# Designing a minibinder against RsbW

The target is the serine/threonine-protein kinase RsbW from Nocardioides.

Target sequence: MTDRLLPGLEAVLQSEVPTTLEGVDAVHDLLAAFWEQEPEVPDLCRMRVETAVVEVVANIVEHAFAADQTSGADGQHRRLTIAVGREDASIVVACRDNGLPAAIDLSDVTMPDDDAESGRGLAMAIQVLDELRYEHREGRNFWRLTCTM

Starting binder sequence: MTFQEMYEKYKKLIEDSENELFKLALELMESDMEELESEEELSERQIELRNHRVKFHMTRLGEYVDKHLNQ

Structure prediction before any mutation:
């Protein structure tokens, strides 16, 4: 039993996968299963959640590819846990990874210059969310995405 | 239908719409596509990840466009 990312929320589905392309596929599978459980969630809210979560997960996976400083690991020990749940009228997605701290300043997600291509996707994904929170603690990254219906 | 043909179809439908969410989602996918076209050296795994991202967005965006903009 792994730690639950969204304790107390409704209809929670959680999955743990390696931090690889499989993690991106797991997002699709997890959300599809969640939508089947929650048929009342409007399509436009689903679209917002799917768009934002994939960019966050892709960011996590890309940083894992770049973390070659973990020389004893070829990515097999890097885990990504994804959970989706409902809190009242909000859909909440949590992601936990065990990678290095993300170099992200959520208060300044605009691109400082026009050539900063790798951060653009995350900055744009924030535009479809009601809230994106990020913390790094105890050697793990915690992401929380919220879309209100 | 090819990827480029689907992209041009959905782009036209989205641009003709007044739905800001669809326009933002298109811009996000276009940003991912531009990353693949950059002259930056990318590893095979980075290329695979970016291609996977673009394919995911096209699939999901297309389904929402078909439901909401293409009747």
């Amino acid at each position: 039993m792994t730690d639950r990312l969204l304790p107390g929320l409704e209809a929670v589905l959680q999955s743990e996968v390696p931090t690889t392309l499989e993690g991106v596929d797991a997002v699709h599978d997890l959300l599809a299963a969640f939508w089947e459980q929650e048929p009342e969630v409007p399509d436009l809210c689903r679209m917002r959640v799917e768009t934002a979560v994939v960019e966050v997960v892709a960011n996590i996976v890309e940083h894992a590819f770049a973390a070659d400083q973990t020389s004893g690991a070829d990515g097999q020990h890097r885990r990504l846990t994804i959970a989706v749940g409902r809190e009242d009228a909000s859909i909440v997605v949590a992601c936990r990874d065990n990678g290095l701290p993300a170099a992200i300043d959520l208060s300044d997600v605009t691109m400082p210059d026009d050539d900063a291509e790798s951060g653009r996707g995350l900055a744009m994904a924030i535009q479809v969310l009601d809230e994106l929170r990020y913390e790094h603690r105890e050697g793990r990254n915690f992401w929380r995405l919220t879309c209100t219906m | 239908m090819t990827f480029q043909e689907m992209y041009e179809k959905y782009k036209k439908l989205i641009e003709d719409s007044e739905n800001e969410l669809f326009k933002l989602a298109l811009e996000l996918m276009e940003s991912d596509m531009e990353e693949l076209e950059s002259e930056e050296e990318l590893s095979e795994r980075q290329i695979e990840l970016r291609n996977h991202r673009v394919k995911f967005h096209m699939t999901r965006l297309g389904e929402y466009v078909d439901k909401h903009l293409n009747q």

Every structure and outcome here comes from prediction, and none has been measured.

## Binder helix 3 and the target's acidic residues

The first variant carries Y64N and ranks about level with the starting design, which remains the reference. Tyr64, on the binder's helix 3, lies across the target's Asp43, Arg46, Met47 and Glu50 and hydrogen-bonds to Glu50. The much shorter asparagine reaches only Met47. Meanwhile, binder Arg45 gains a salt bridge to target Asp68, and binder His68 meets target Leu44, which may offset the loss.

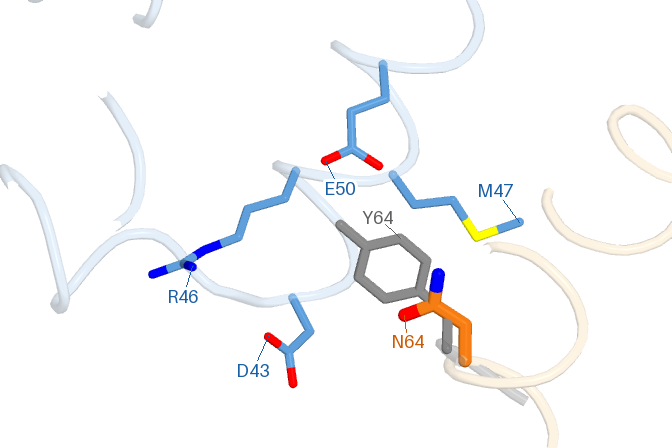
Y64N beside target Asp43, Arg46, Met47 and Glu50, with the old side chain in gray, the new one in orange and target residues in blue. Each close-up shows one of several predicted models, with close polar atoms joined by dashes; some don't hold up in repeat predictions, and the text doesn't count them.

R50I also leaves the ranking essentially unchanged and is not kept. Arg50, on helix 3, forms a salt bridge with the target's Glu62, whereas isoleucine finds no lasting partner. The bridge appears dispensable, perhaps because binder Arg53 also pairs with Glu62 in the reference.

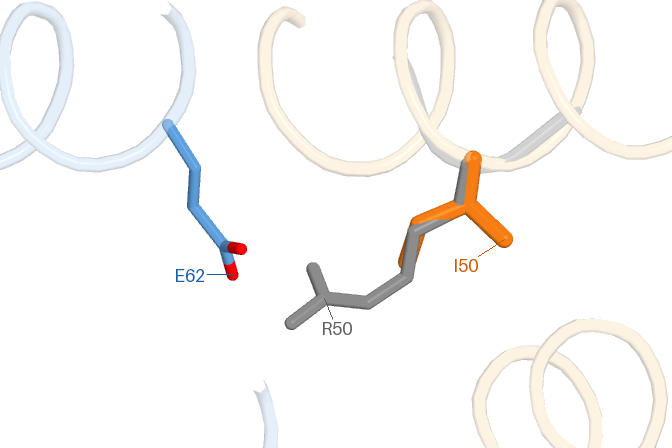
R50I with the target's Glu62.

With Y64L, the variant ranks worse than the reference. Leucine still touches the target's Asp43 and Met47, but gives up Arg46 and Glu50, and it has no hydroxyl for hydrogen bonding. That lost bond cannot be the whole explanation, since asparagine loses it without penalty. A purely nonpolar side chain may be a poor match for such charged surroundings.

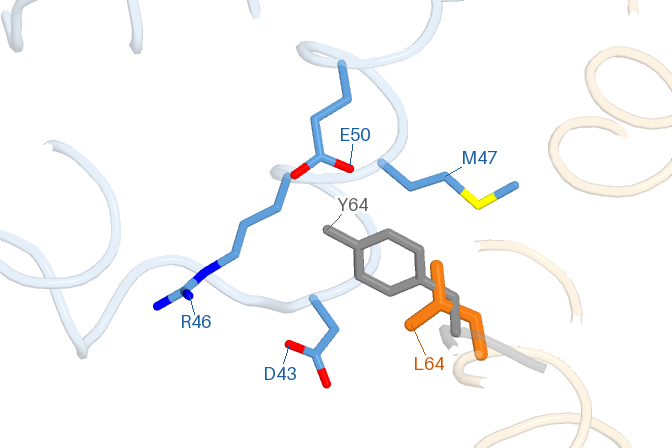
Y64L among target Asp43, Arg46, Met47 and Glu50.

## Binder helix 2 and the target's Met47 and Arg120

F22Y ranks far worse. In the reference, Phe22 on helix 2 rests against the target's Leu44 and Met47, a good nonpolar setting for a phenyl ring. Tyrosine keeps only Met47, and the binder settles in a different position, with its Asp32 and Glu35 near the similarly charged target Glu117. The added hydroxyl may be hard to accommodate here, so a small chemical change could disturb the whole fit.

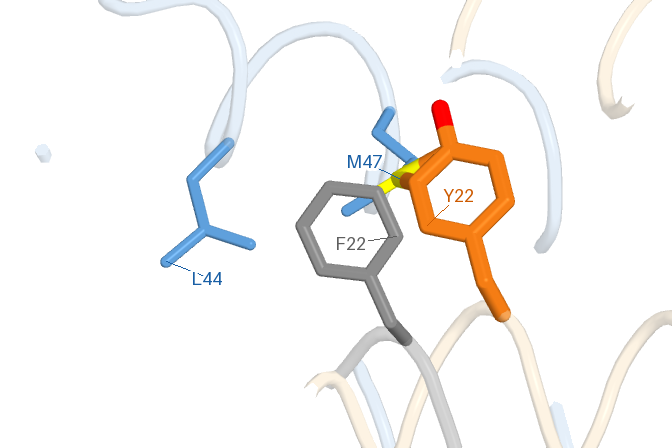
F22Y with target Leu44 and Met47.

Further along helix 2, S31Q ranks better and becomes the reference. Both serine and glutamine lie against the target's Arg120, so the residue's own contacts do not explain the gain. Elsewhere, binder Asp32 no longer sits close to target Glu55, and binder Arg45 pairs with target Asp68. These changes may help, although Y64N produces both without improving the ranking.

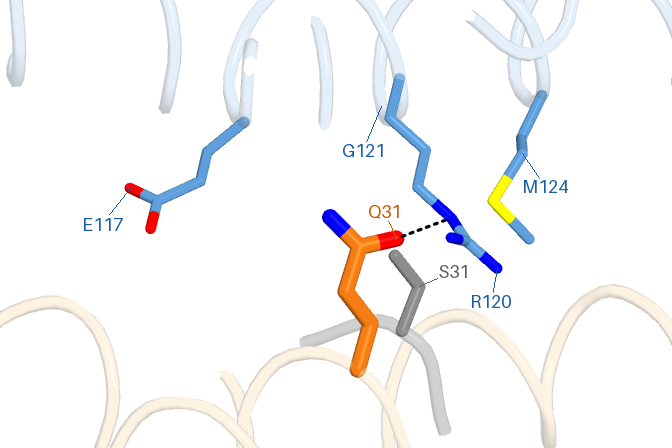
S31Q near target Glu117, Arg120, Gly121 and Met124.

Added to this new reference, L61Y ranks far worse and is dropped. Leu61, on helix 3, only grazes the target's Met47. Tyrosine makes fuller contact with it and hydrogen-bonds to target Thr51. However, binder Phe22 loses target Leu44, binder Glu27 loses target Met124, and the hydrogen bond from binder Tyr64 to target Glu50 disappears. In this sequence, making room for the ring seems to cost more than its contacts return.

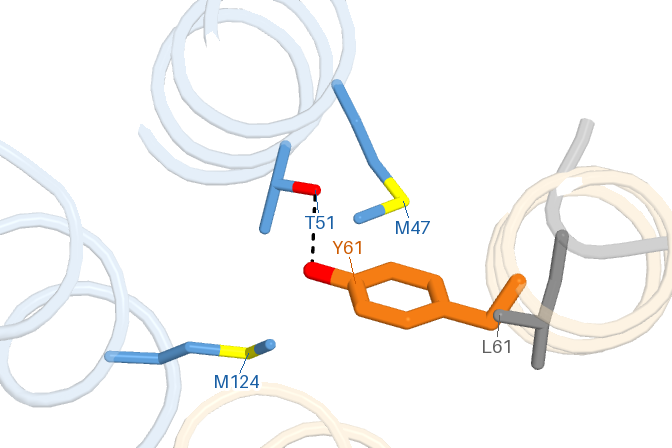
L61Y with target Met47, Thr51 and Met124.

The next variant, F22L, ranks worse. Like tyrosine at this position, leucine holds on to the target's Met47 but loses Leu44, and binder Tyr64 also parts from target Glu50. Leucine is nonpolar, so that property alone is evidently not enough. Together, the two substitutions suggest that phenylalanine's particular size and shape matter.

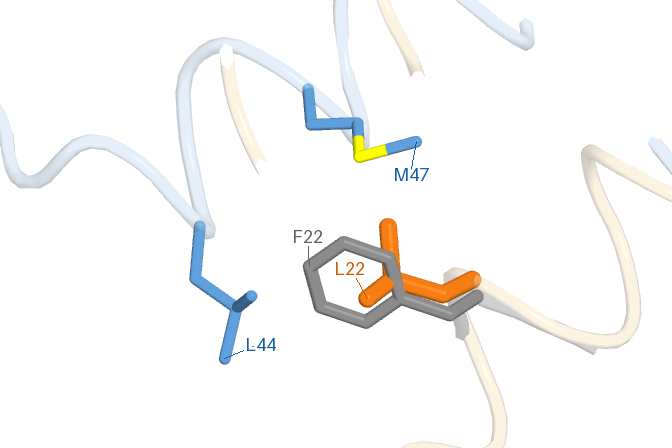
F22L with target Leu44 and Met47.

## The binder's loop and the middle of its helices

S43R ranks far worse than the reference. Ser43 lies in the loop leading into helix 3 and only brushes the target's Gln69. With arginine there, the binder cannot be placed reliably, so there are no new contacts to interpret. A serine just ahead of a helix often caps its first turn, and losing such a cap is one possible cause.

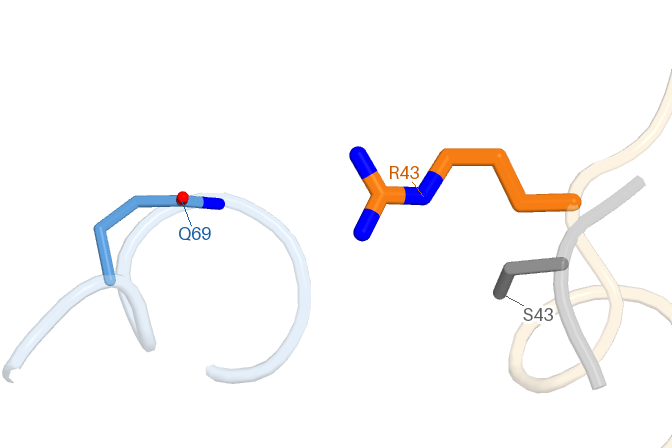
S43R and the target's Gln69.

The mutation L28N gives a variant that ranks worse. Leu28, on helix 2, lies against the target's Glu55 and Met124. Asparagine keeps Met124 and adds a hydrogen bond to Glu55, but binder Leu24 loses target Val128 and binder Glu27 loses target Met124. The likely lesson is that a new hydrogen bond need not repay the loss of nonpolar surface, since polar groups must shed water to form it.

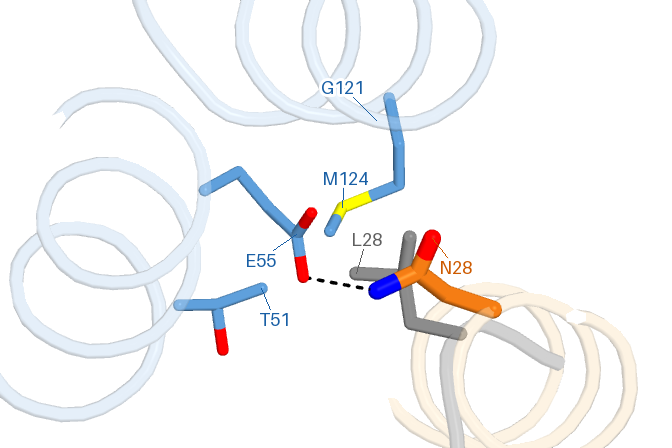
L28N among target Thr51, Glu55, Gly121 and Met124.

H52K ranks better and joins S31Q in the reference. His52, on helix 3, touches the target's Leu21 and Val24 and hydrogen-bonds to its Asp25. Lysine keeps the nonpolar contacts and turns the hydrogen bond into a salt bridge. Its hydrocarbon stem and charged tip plausibly suit a spot where greasy residues border an acid. Nearby, binder Phe56 gains target Val24 and Val27, and binder Glu48 reaches target Leu21.

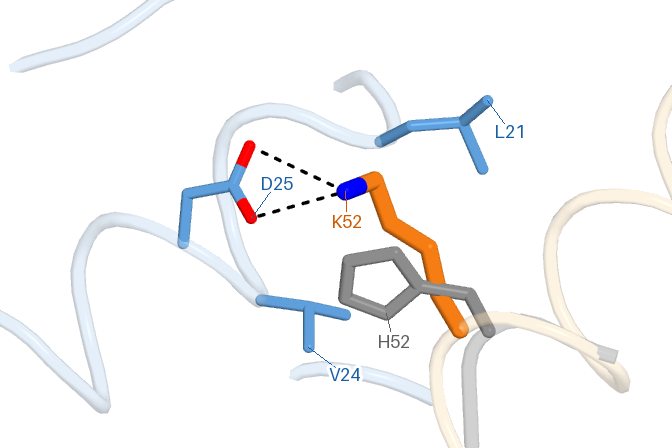
H52K with target Leu21, Val24 and Asp25.

## Around the target's Asp43, Leu44 and Met47

Y64M ranks worse than the updated reference. Methionine touches the target's Asp43, Leu44 and Met47, but loses tyrosine's contact and hydrogen bond with Glu50. Binder Phe56 also gives up target Val24 and Val27. Both nonpolar replacements at position 64 thus fall behind while asparagine holds level, which suggests that the site prefers a side chain with a polar group.

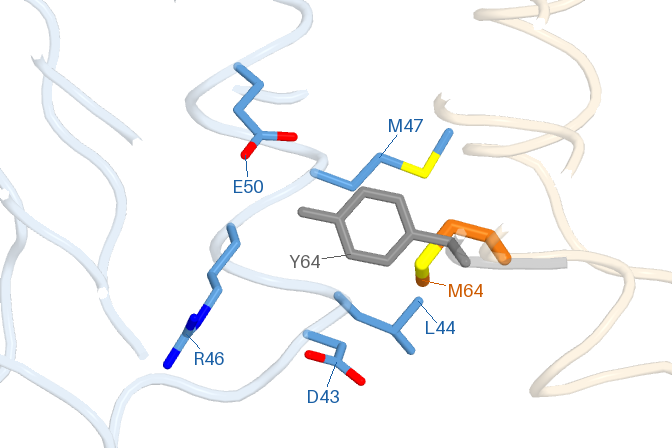
Y64M among target Asp43, Leu44, Arg46, Met47 and Glu50.

L21I makes no real difference to the ranking, so leucine stays. The binder's Leu21, on helix 2, contacts the target's Leu44, Met47, Arg48 and Val128. Isoleucine keeps the first two and trades the others for Asp43. Either branched nonpolar side chain seems able to cover this patch.

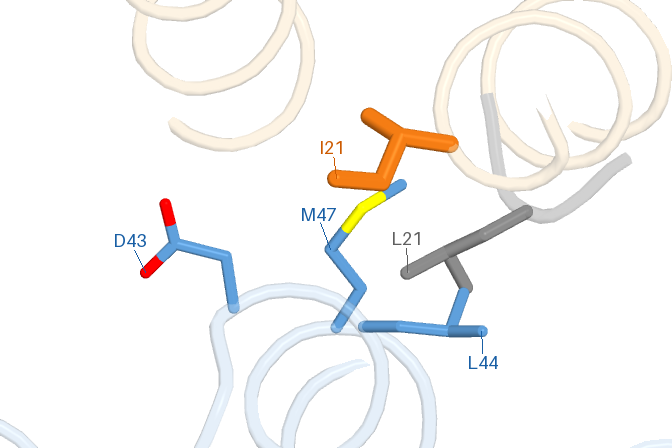
L21I with target Asp43, Leu44 and Met47, the old binder overlaid on the new pose.

H68E likewise ranks on a par with the reference and is set aside. His68, near the binder's C terminus, hydrogen-bonds to the target's Asp43, while glutamate makes no consistent contact. An acid would be expected to avoid another acid, and at this edge it can probably turn toward solvent at little cost.

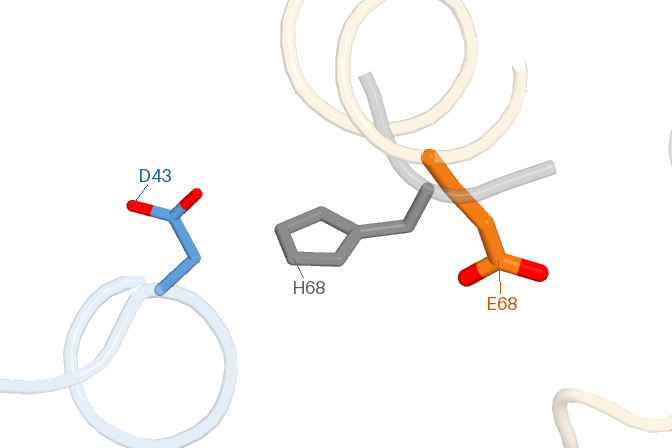
H68E and the target's Asp43.

L61Y is now tried on the reference containing Lys52, where it ranks better and is carried forward. As before, tyrosine replaces a glancing contact with fuller packing against the target's Met47 and a hydrogen bond to Thr51. This time binder Tyr64 keeps its bond to target Glu50. Helix 2 also gains contacts, with binder Leu24, Ala25 and Leu28 meeting target Arg48, Met47 and Val128, respectively.

The two L61Y variants differ in sequence only by H52K. One reading is that Lys52 helps seat the binder in a way that accommodates the ring, although the contacts do not establish how. A mutation's predicted value can depend on the sequence around it.

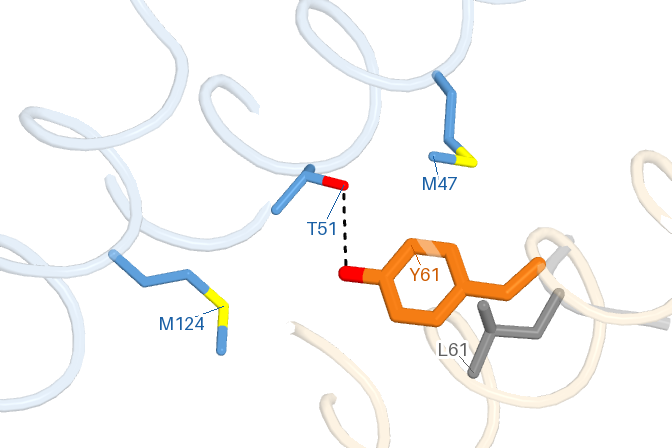
L61Y in the Lys52 binder, with target Met47, Thr51 and Met124.

Reversing a charge with E20K leaves the variant ranked about the same, and the reference stands. Glu20, on helix 2, leans against the target's Leu44, which lysine scarcely reaches. Neither forms a salt bridge with the target, so the sign of the charge probably matters little here.

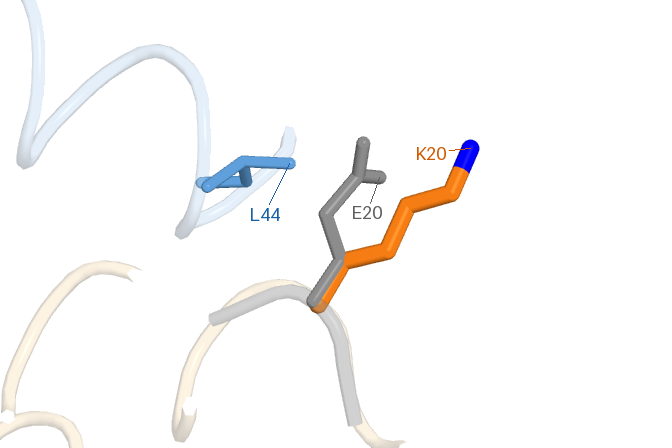
E20K and the target's Leu44.

## Around the target's Glu55, Glu117 and Arg120

H57W ranks far worse. His57, on helix 3, hydrogen-bonds to the target's Glu55 and lies against both Glu55 and Met124. Tryptophan keeps only a faint contact with Glu55, and the binder is displaced, with its Glu20 and Leu21 leaving target Leu44. The double ring is probably too bulky for the space that histidine occupies.

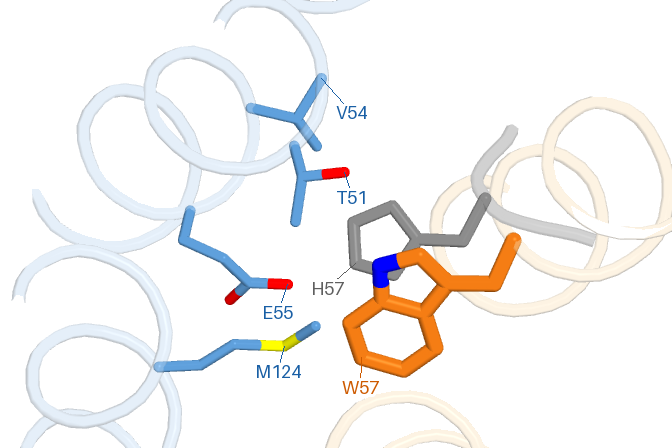
H57W among target Thr51, Val54, Glu55 and Met124.

With R53K, the variant ranks far worse as well. Arg53, one helical turn from His57, forms a salt bridge with the target's Glu55 and touches Ala58. Lysine preserves the bridge but swaps Ala58 for Val54, and the binder moves, separating its Glu20 from target Leu44 and its Leu24 from target Met47. Charge alone therefore seems insufficient. Arginine's reach and flat guanidinium group may help fix the binder's position.

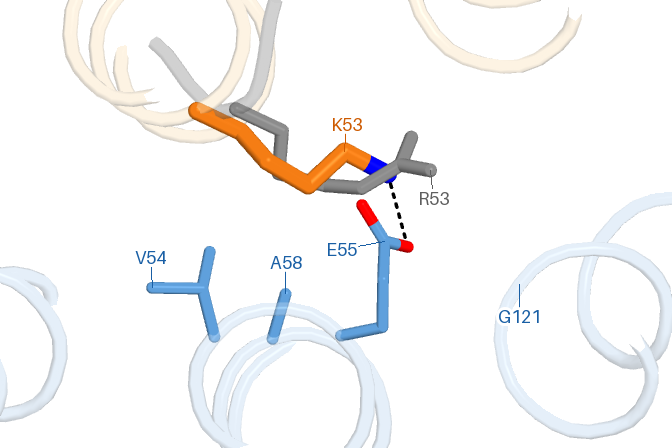
R53K with target Val54, Glu55, Ala58 and Gly121.

E35A ranks neither better nor worse and is not adopted. Glu35, on helix 2, makes only marginal contact with the target's Arg120, and the same is true of alanine. Binder Leu28 and His57 pick up target Thr51 with no evident benefit. The glutamate appears to contribute little, despite the opposite charge nearby.

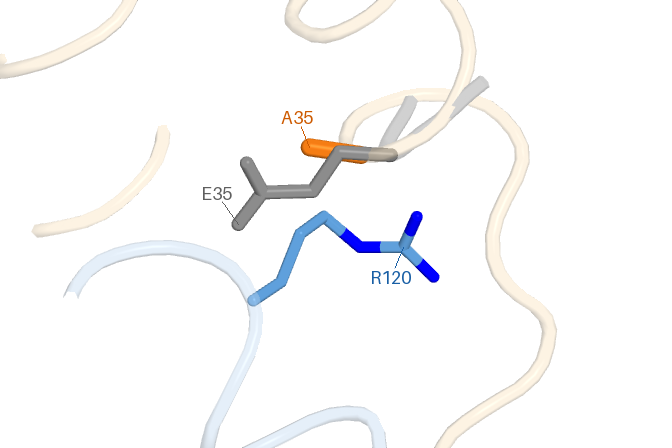
E35A and the target's Arg120.

E40L ranks far worse, leaving the reference unchanged. Glu40, in the binder's loop, touches the target's Glu117, so removing its charge might be expected to relieve repulsion. Yet leucine makes no persistent contact, and the binder sits differently, with its Glu20 and Leu21 losing target Leu44. The local contacts do not explain this, though an exposed leucine could alter the loop that orients the helices.

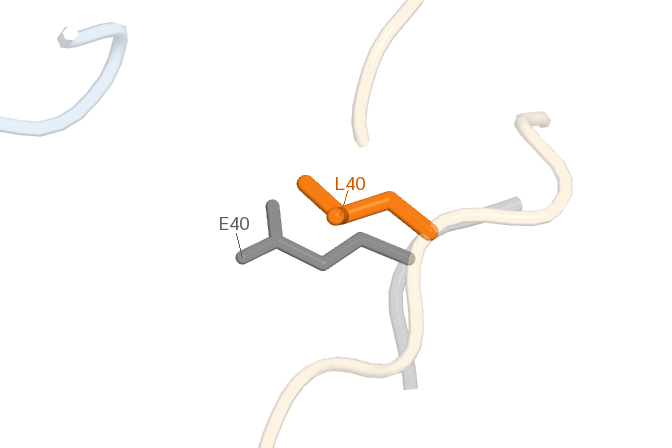
E40L, with the old binder overlaid on the new pose and no target residue near enough to draw.

## The interface as a whole

The best design combines S31Q, H52K and L61Y. It ranks far better than the starting design, and its interface is predicted with confidence.

Final binder sequence: MTFQEMYEKYKKLIEDSENELFKLALELMEQDMEELESEEELSERQIELRNKRVKFHMTRYGEYVDKHLNQ

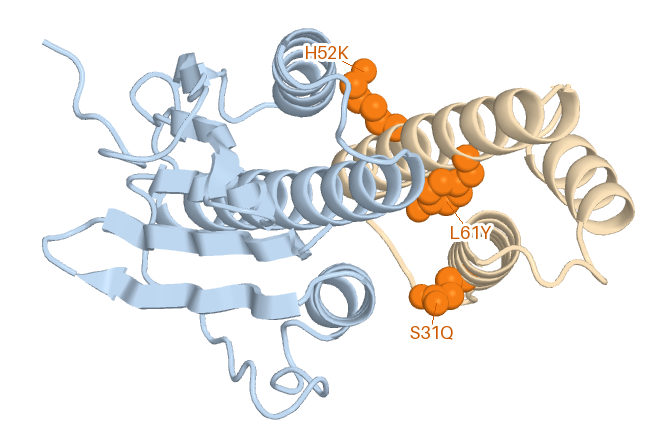
The final complex, with the target in pale blue, the binder in pale orange and side chains that differ from the start as orange spheres.

The predictions favor a nonpolar face on helix 2. Binder Leu21, Leu24 and Ala25 gather around the target's Met47, with isoleucine tolerated at 21, and binder Leu28 covers target Met124 and Val128. Glutamine is preferred to serine at 31, where it touches target Met124 and hydrogen-bonds to target Gln127 in the final model. Phe22 is worth keeping, since both replacements rank worse, even though it is not among the final model's main contacts.

On helix 3, the predictions favor side chains that combine packing with a polar group: binder Lys52 for target Asp25, Arg53 and His57 for target Glu55, and Tyr64 for target Glu50. Binder Tyr61 adds contact with target Met47 and Thr51, but helps only with Lys52 present. Binder Leu49 and Phe56, neither of them varied, supply nonpolar contact around target Val61 and Val54, respectively.

Binder positions 20, 35, 50 and 68 each tolerate the substitution tried. The predictions argue against asparagine at 28, lysine at 53, tryptophan at 57, and leucine or methionine at 64. They also favor leaving the loop's Glu40 and Ser43 in place, however little these residues seem to offer the target directly.